# Designing a nanobody against a DUF2007 protein

How do you grip a greasy patch of helix with charged edges? This site on a DUF2007 domain-containing protein from Bacteroidota presents leucine, isoleucine and tyrosine side chains bordered by acidic residues. A binder has to cover the hydrocarbon while leaving the polar groups either water or a new partner.

The target sequence is: MENENWVKVFSSNQEYLVEITKSILQDEDIDAVIINKKDSAYLFGECELYVEKENALVALNLISKIESE

The starting binder, a 125-residue nanobody, is: QVQLVESGGGSVQAGGSLRLSCAASGSDLRKYNFGWFRQAPGKEREGVAALIAVDGSTYYANSVKGRFTVSLDNAKNTVYLQMNSLKPEDTALYYCAARRFSLKITIKPEKYSYWGQGTQVTVSA

Predicted starting complex, target first:
């Protein structure tokens, strides 16, 4: 896995939103990875969604439609 | 691709009730927002109710608020419209529609991409 090529495009404390967002990106052939930071012992953190850098602008555009359209 | 099939339409006297069903297939319902729309002869299609499948949020047109209830049965992949206290002005062809999931709930028909063929509701005086 090329970690320096992955960028965060979405996060939420509601895990189901991150899972649905990942599924929508994958329908558009964008590989996405979830990192669940809510398992932290520090009482906070979010579930985060990452894509490869070359897909970030397309992913952000799709995500903006989920949030506003 | 989600596919939608409505059922449950019919004729009823004013004050009566009907429950419309919308069977959804071909995709995970959590990926969609659903709406009910209606079109009377000579009128434009108008939004009646909408539901965000993933969190259960609903919205209603003012003309049906308090009388109609939209709901989802995840086990049956079916969206319902319970219509109570029906009036002659509720007579229309009723459509189920879907759009890709959004946090913004809407009953604007132009925002919806997938449509059923409709079921007729006729309310006599």
């Amino acid at each position: 896995m090329e970690n320096e090529n992955w960028v965060k495009v979405f996060s939420s404390n509601q895990e189901y939103l991150v899972e649905i967002t990942k599924s929508i990106l994958q329908d558009e052939d964008i590989d996405a990875v979830i990192i669940n930071k809510k398992d932290s012992a520090y009482l906070f953190g979010e579930c985060e969604l990452y894509v490869e850098k070359e897909n970030a602008l397309v992913a952000l555009n799709l995500i903006s439609k989920i949030e506003s359209e | 691709q989600v596919q939608l099939v409505e059922s449950g339409g019919g004729s009823v006297q004013a004050g009566g009730s009907l429950r419309l069903s919308c069977a959804a297939s071909g995709s995970d319902l959590r990926k969609y927002n659903f709406g009910w729309f209606r079109q009377a002869p000579g009128k434009e299609r108008e939004g009646v109710a909408a539901l965000i499948a993933v969190d259960g949020s609903t919205y209603y047109a003012n003309s049906v608020k308090g009388r109609f209830t939209v709901s989802l049965d995840n086990a049956k992949n079916t969206v319902y419209l319970q219509m109570n206290s029906l009036k002659p002005e509720d007579t229309a062809l009723y459509y189920c529609a879907a759009r890709r999931f959004s946090l913004k709930i809407t009953i604007k028909p132009e925002k919806y991409s997938y449509w059923g063929q409709g079921t007729q509701v006729t309310v006599s005086a």

Residues are numbered sequentially along each chain, without an antibody numbering scheme. Every structure and binding outcome here is computed rather than measured.

In the starting model, the binder's K31 in CDR1 meets target S23 and D27, while V54 in CDR2 rests on target Y16 and I20. CDR3 residues 99 to 104 span the hydrophobic patch and the target's C-terminal end. This design is our first lead, and each candidate is built from and compared with the current lead.

1. After F101->T + S102->P, does the binder hold the target more or less avidly? Result: Less avidly, the prediction suggests. F101 covers target L17, I20, I24 and I66, and S102 hydrogen-bonds to the backbone of I66. The candidate cannot be placed reliably, but threonine offers less hydrophobic surface and proline cannot donate a hydrogen bond, so either may hurt.

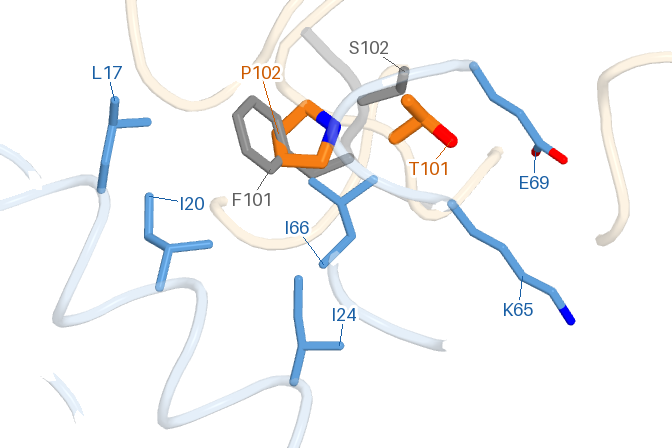
F101->T + S102->P near target L17, I20, I24 and I66, with old side chains gray, new ones orange and target residues blue. Here and below, any dashes link polar atoms that lie close in one sampled model; the text goes by what most predictions agree on, which may be fewer bonds.

2. Does K31->T + V54->F enhance binding? Result: No, it reduces predicted binding. K31 hydrogen-bonds to target S23 and forms a salt bridge with D27, while V54 touches target Y16 and I20. With no dependable model of the new complex, we can only infer that threonine gives up the charge pairing or phenylalanine crowds the helix.

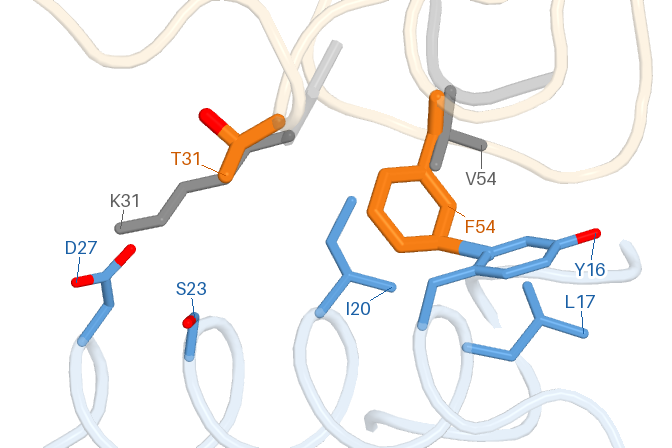
K31->T + V54->F beside target Y16, I20, S23 and D27.

3. Is binding enhanced by R99->M + F101->Y? Result: No, it is predicted to diminish. Methionine cannot reproduce R99's hydrogen bond to the backbone of target E69, and tyrosine may push a hydroxyl into the oily patch beneath F101. The new contacts are too uncertain to separate these explanations.

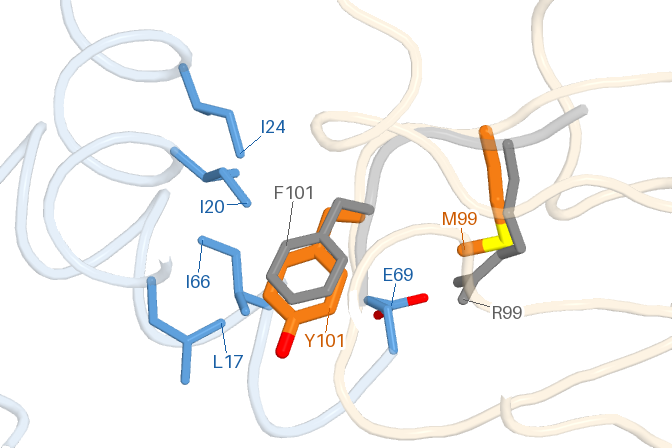
R99->M + F101->Y with target L17, I20, I24, I66 and E69.

4. Should R30->I + F101->M be avoided? Result: Yes, computed binding drops. R30 only grazes target I20, whereas F101 sits centrally on the hydrophobic patch. The candidate finds no convincing position. Flexible methionine may fit that patch less well despite being nonpolar, though the change at 30 could also matter.

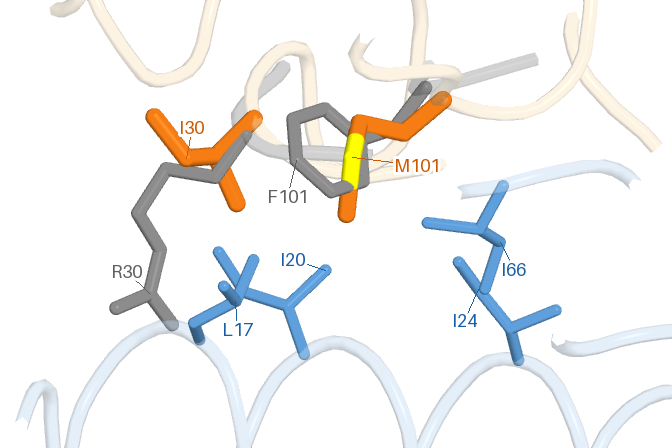
R30->I + F101->M near target L17, I20, I24 and I66.

5. What is the expected outcome of K31->Q + R99->Y? Result: Binding is likely impaired relative to the current lead. K31 pairs with target D27, and R99 reaches the backbone of target E69. Where their replacements sit is unclear, but removing two positive charges beside acidic residues plausibly weakens the attraction.

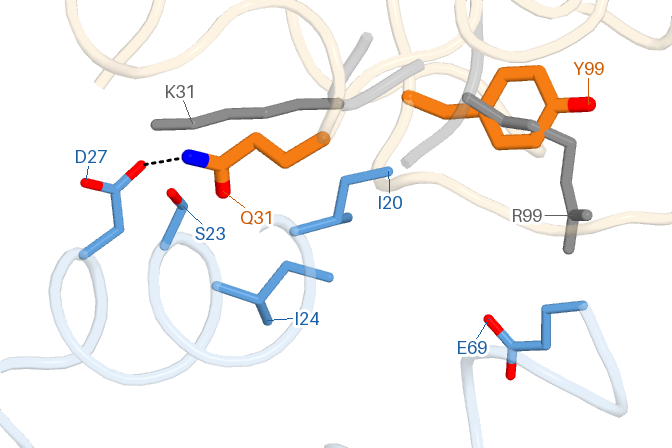
K31->Q + R99->Y with target S23, D27 and E69.

6. Suppose V54->P + F101->N were introduced: what would happen? Result: Predicted binding would weaken. Both original side chains help cover target I20 and its nonpolar neighbors. No trustworthy arrangement emerges, but asparagine is a poor chemical match for that surface, and proline may distort CDR2.

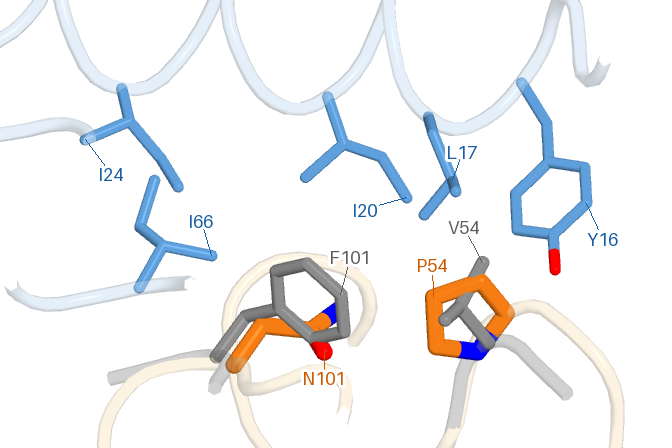
V54->P + F101->N beside target Y16, L17, I20, I24 and I66.

7. After S102->I + L103->N, does the binder bind more or less avidly? Result: Less avidly, by the calculation. S102 and L103 both hydrogen-bond to the backbone of target I66, and L103 leans against target L17 and E67. The new geometry is unresolved. Losing serine's hydroxyl or leucine's hydrophobic contact could each contribute.

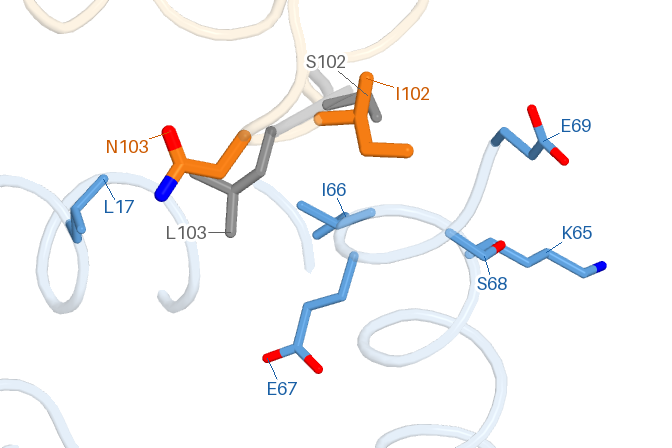
S102->I + L103->N near target L17, I66 and E67.

8. Does R30->W + V54->L enhance binding? Result: No, modelled binding falls. R30 skims target I20, and V54 nestles against target Y16 and I20. Both replacements are bulkier and may not fit, although the candidate's placement is too doubtful to show a clash.

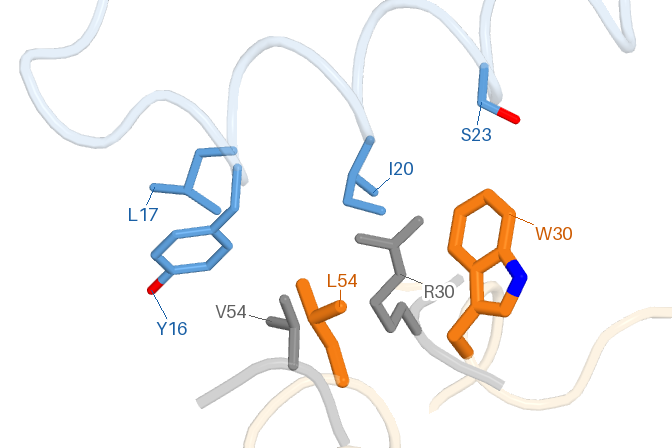
R30->W + V54->L with target Y16, L17, I20 and S23.

9. Is binding enhanced by F101->Y + S102->H? Result: No, it is diminished in the prediction. Tyrosine again adds polarity where F101 meets the target's leucine and isoleucines, and histidine puts a ring where S102 approaches the backbone of target I66. Either could interfere, but no reliable complex shows how. The starting design remains the current lead.

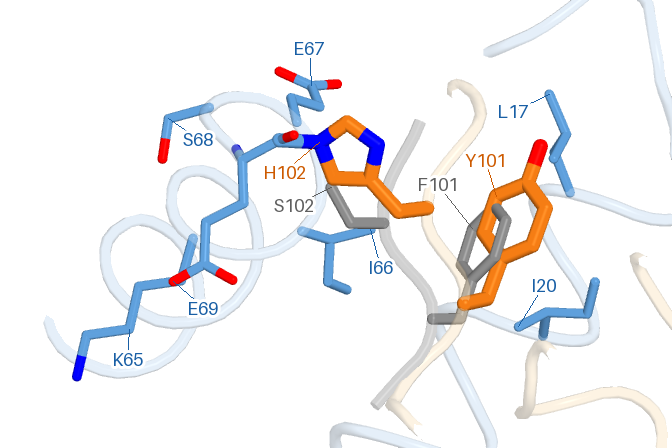
F101->Y + S102->H beside target L17, I20 and I66.

10. Should D55->L + F101->L be avoided? Result: No, it boosts predicted binding, and this candidate becomes the current lead. L101 keeps target I24 and I66 but releases L17 and I20, while binder position 55 trades a glancing touch on target Y16 for one on Q14. Elsewhere, V54 gains target L17, K31 settles against target S23 and I24, and S102 loses its hydrogen bond. The smaller L101 may let neighboring loops sit closer, or removing D55's charge may suit this acidic target.

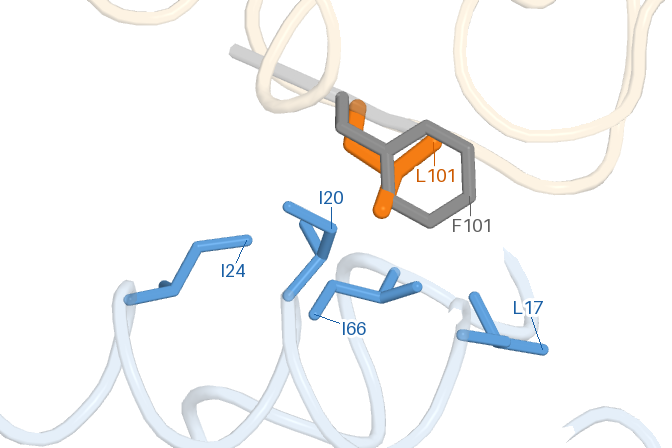
F101->L among target L17, I20, I24 and I66.

11. What is the expected outcome of D28->E + S102->Y? Result: Binding is likely to be severely impaired. D28 only brushes target I20, and S102 now lies loosely beside target K65, I66 and E69. The candidate has no clear binding position. Perhaps tyrosine is too large for this part of CDR3.

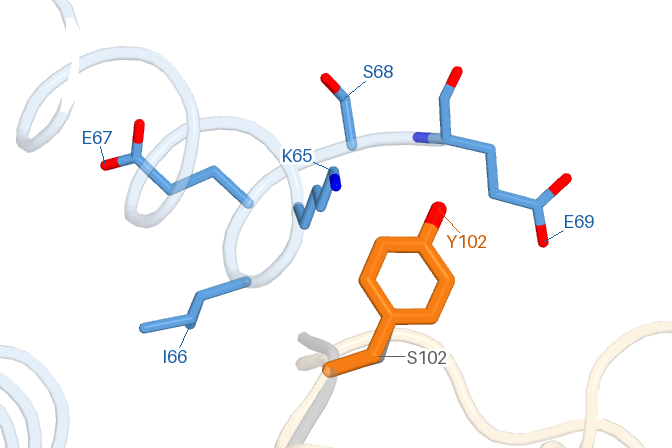
S102->Y beside target K65 through E69.

12. Suppose D28->T + K31->Y were introduced: what would happen? Result: Predicted binding would weaken sharply. D28 contributes little direct contact, but K31 engages target S23, I24 and D27. Tyrosine cannot replace its salt bridge, which makes that change the likelier cause, though the new contacts cannot be established.

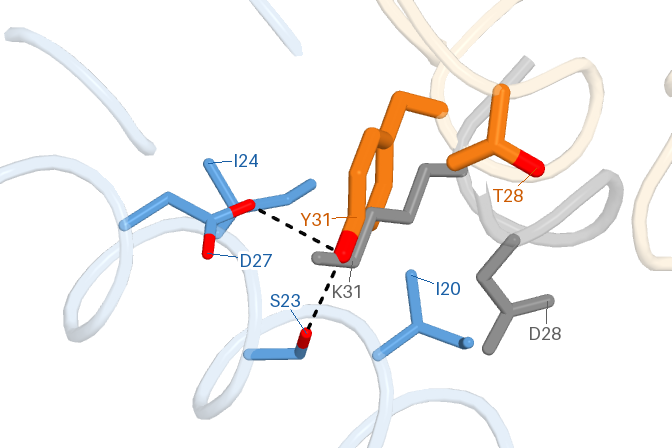
D28->T + K31->Y with target I20, S23, I24 and D27.

13. After R30->Q + S102->G, does the binder bind more or less avidly? Result: More avidly, the prediction suggests, and both changes carry forward. Q30 rests on target I20, as R30 did in the preceding lead, and G102 itself makes little contact. However, binder L103 and K104 gain backbone-to-backbone hydrogen bonds with target E69, and R99 swaps its hydrogen bond to that residue's backbone for a salt bridge. Glycine's small size and flexibility may let CDR3 line up with the target's tail, though its effect is not isolated.

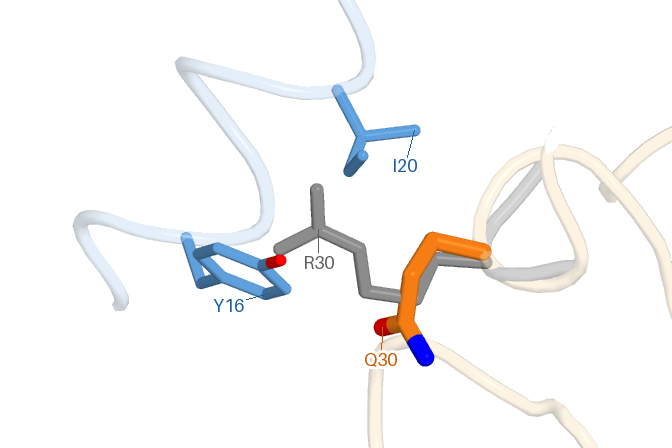
R30->Q near target Y16 and I20.

14. Does G102->V + L103->D enhance binding? Result: No, it greatly reduces predicted binding. G102 skirts target I66 and E69, while L103 lies against target L17, I66 and E67. No credible complex emerges. Valine may restrict the loop, and aspartate would bring negative charge to a partly greasy, partly acidic surface.

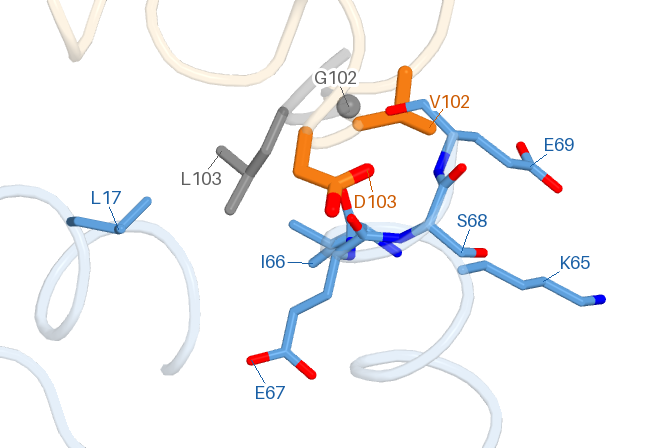
G102->V + L103->D laid onto the earlier design's pose, near target L17, I66, E67 and E69.

15. Is binding enhanced by L29->I + R99->K? Result: Yes, it is enhanced in the model, giving a new current lead. Neither residue at binder position 29 touches the target consistently, and K99 only grazes target E69, where R99 made a salt bridge. The contacts do not explain this gain.

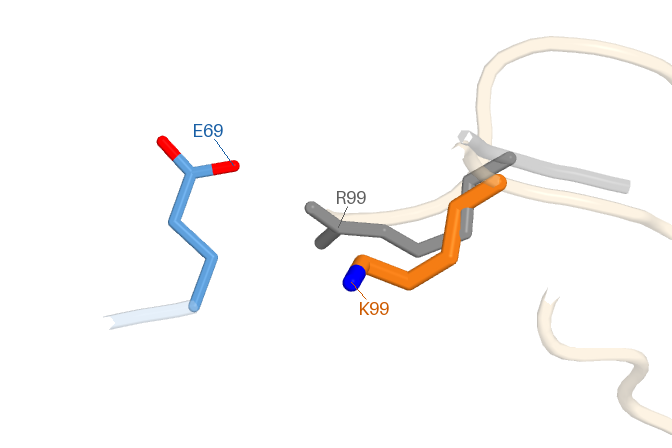
R99->K beside target E69.

16. Should K31->E + L103->I be avoided? Result: Yes, computed binding drops steeply. Glutamate would turn K31's attraction to target D27 into repulsion. Isoleucine branches closer to the backbone than leucine and might disturb L103's hydrogen bonds to target I66 and E69. Both are inferences, since the candidate's position is uncertain.

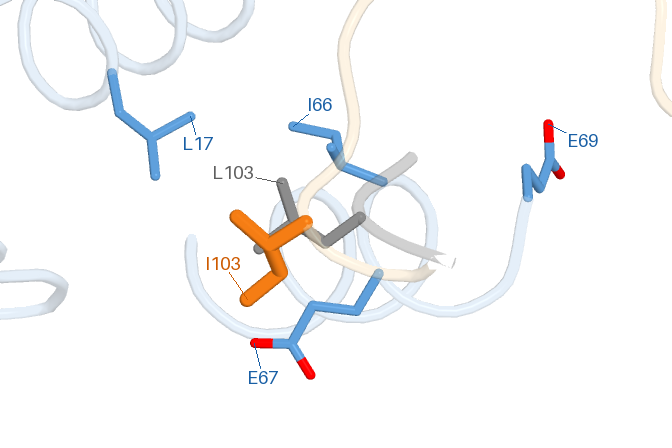
L103->I with target L17, I66, E67 and E69.

17. What is the expected outcome of K31->R + K99->M? Result: Binding is likely much poorer than the current lead's. Arginine keeps the charge but may not match K31's fit against target S23, I24 and D27. Methionine removes a positive charge near target E69, which could matter even with little direct contact. No dependable structure settles the question.

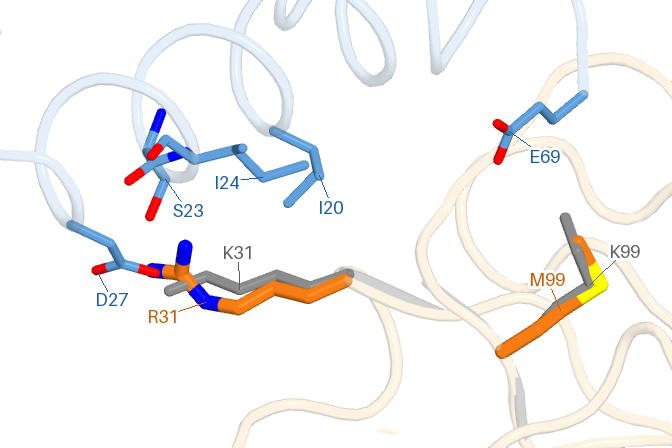
K31->R + K99->M laid onto the earlier design's pose, near target S23, I24, D27 and E69.

18. Suppose L103->F + K104->L were introduced: what would happen? Result: Predicted binding would weaken greatly. Yet F103 still meets target L17, I66 and E67, L104 still meets target S68 and E69, and their backbone hydrogen bonds survive. The contacts offer no explanation. An awkward ring or the loss of positive charge beside the acidic tail might be responsible.

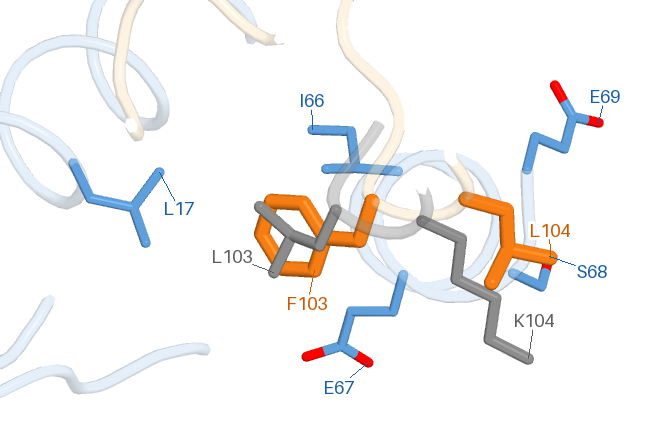
L103->F + K104->L with target L17 and I66 through E69.

19. After L55->I + L103->F, does the binder bind more or less avidly? Result: Far less avidly, according to the prediction. In the current lead L55 rests against target Q14, whereas I55 only skims target Y16 and L17. F103 again keeps leucine's contacts. Its presence in two large losses casts suspicion on it, but it is never tested alone.

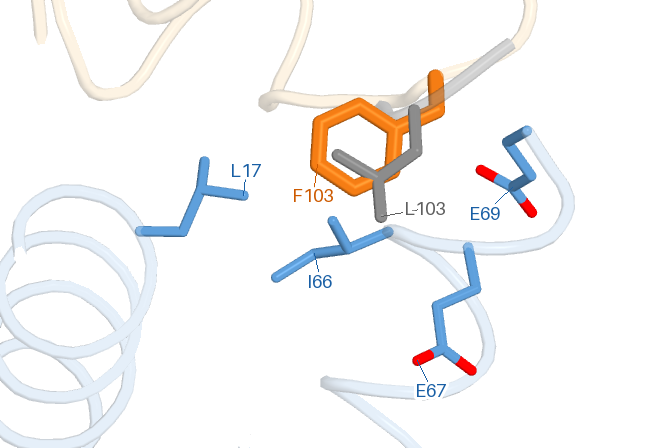
L103->F near target L17, I66, E67 and E69.

The best design is candidate 15, which carries L29->I + R30->Q + D55->L + R99->K + F101->L + S102->G. It is predicted to bind far better than the starting nanobody, with moderate confidence in the modelled interface.

Its sequence is: QVQLVESGGGSVQAGGSLRLSCAASGSDIQKYNFGWFRQAPGKEREGVAALIAVLGSTYYANSVKGRFTVSLDNAKNTVYLQMNSLKPEDTALYYCAAKRLGLKITIKPEKYSYWGQGTQVTVSA

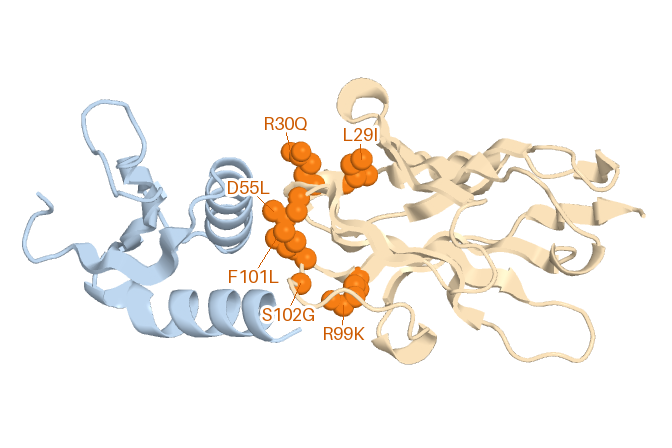
The final complex, with the target pale blue, the binder pale orange and side chains that differ from the start as orange spheres.

What does this target want from a binder? The predictions favor modestly sized aliphatic side chains over its hydrophobic center: V54 on target Y16, L17 and I20, L101 on target I24 and I66, and L103 on target L17, I66 and E67. At the rim, they favor lysine at 31 to meet target S23 and D27, with Q30 against target I20 and L55 against target Q14. Along the tail, they favor glycine at 102, backbone pairing from L103 and K104 to target E69, and positive side chains at 99 and 104, although a salt bridge from 99 appears dispensable.

Because every change comes with a partner, advice about single positions is an inference. With that caution, the predictions argue against replacing K31, putting polar groups at 101 or 103, adding bulk at 54, 102 or 103, and stripping positive charge from beside the target's acidic tail.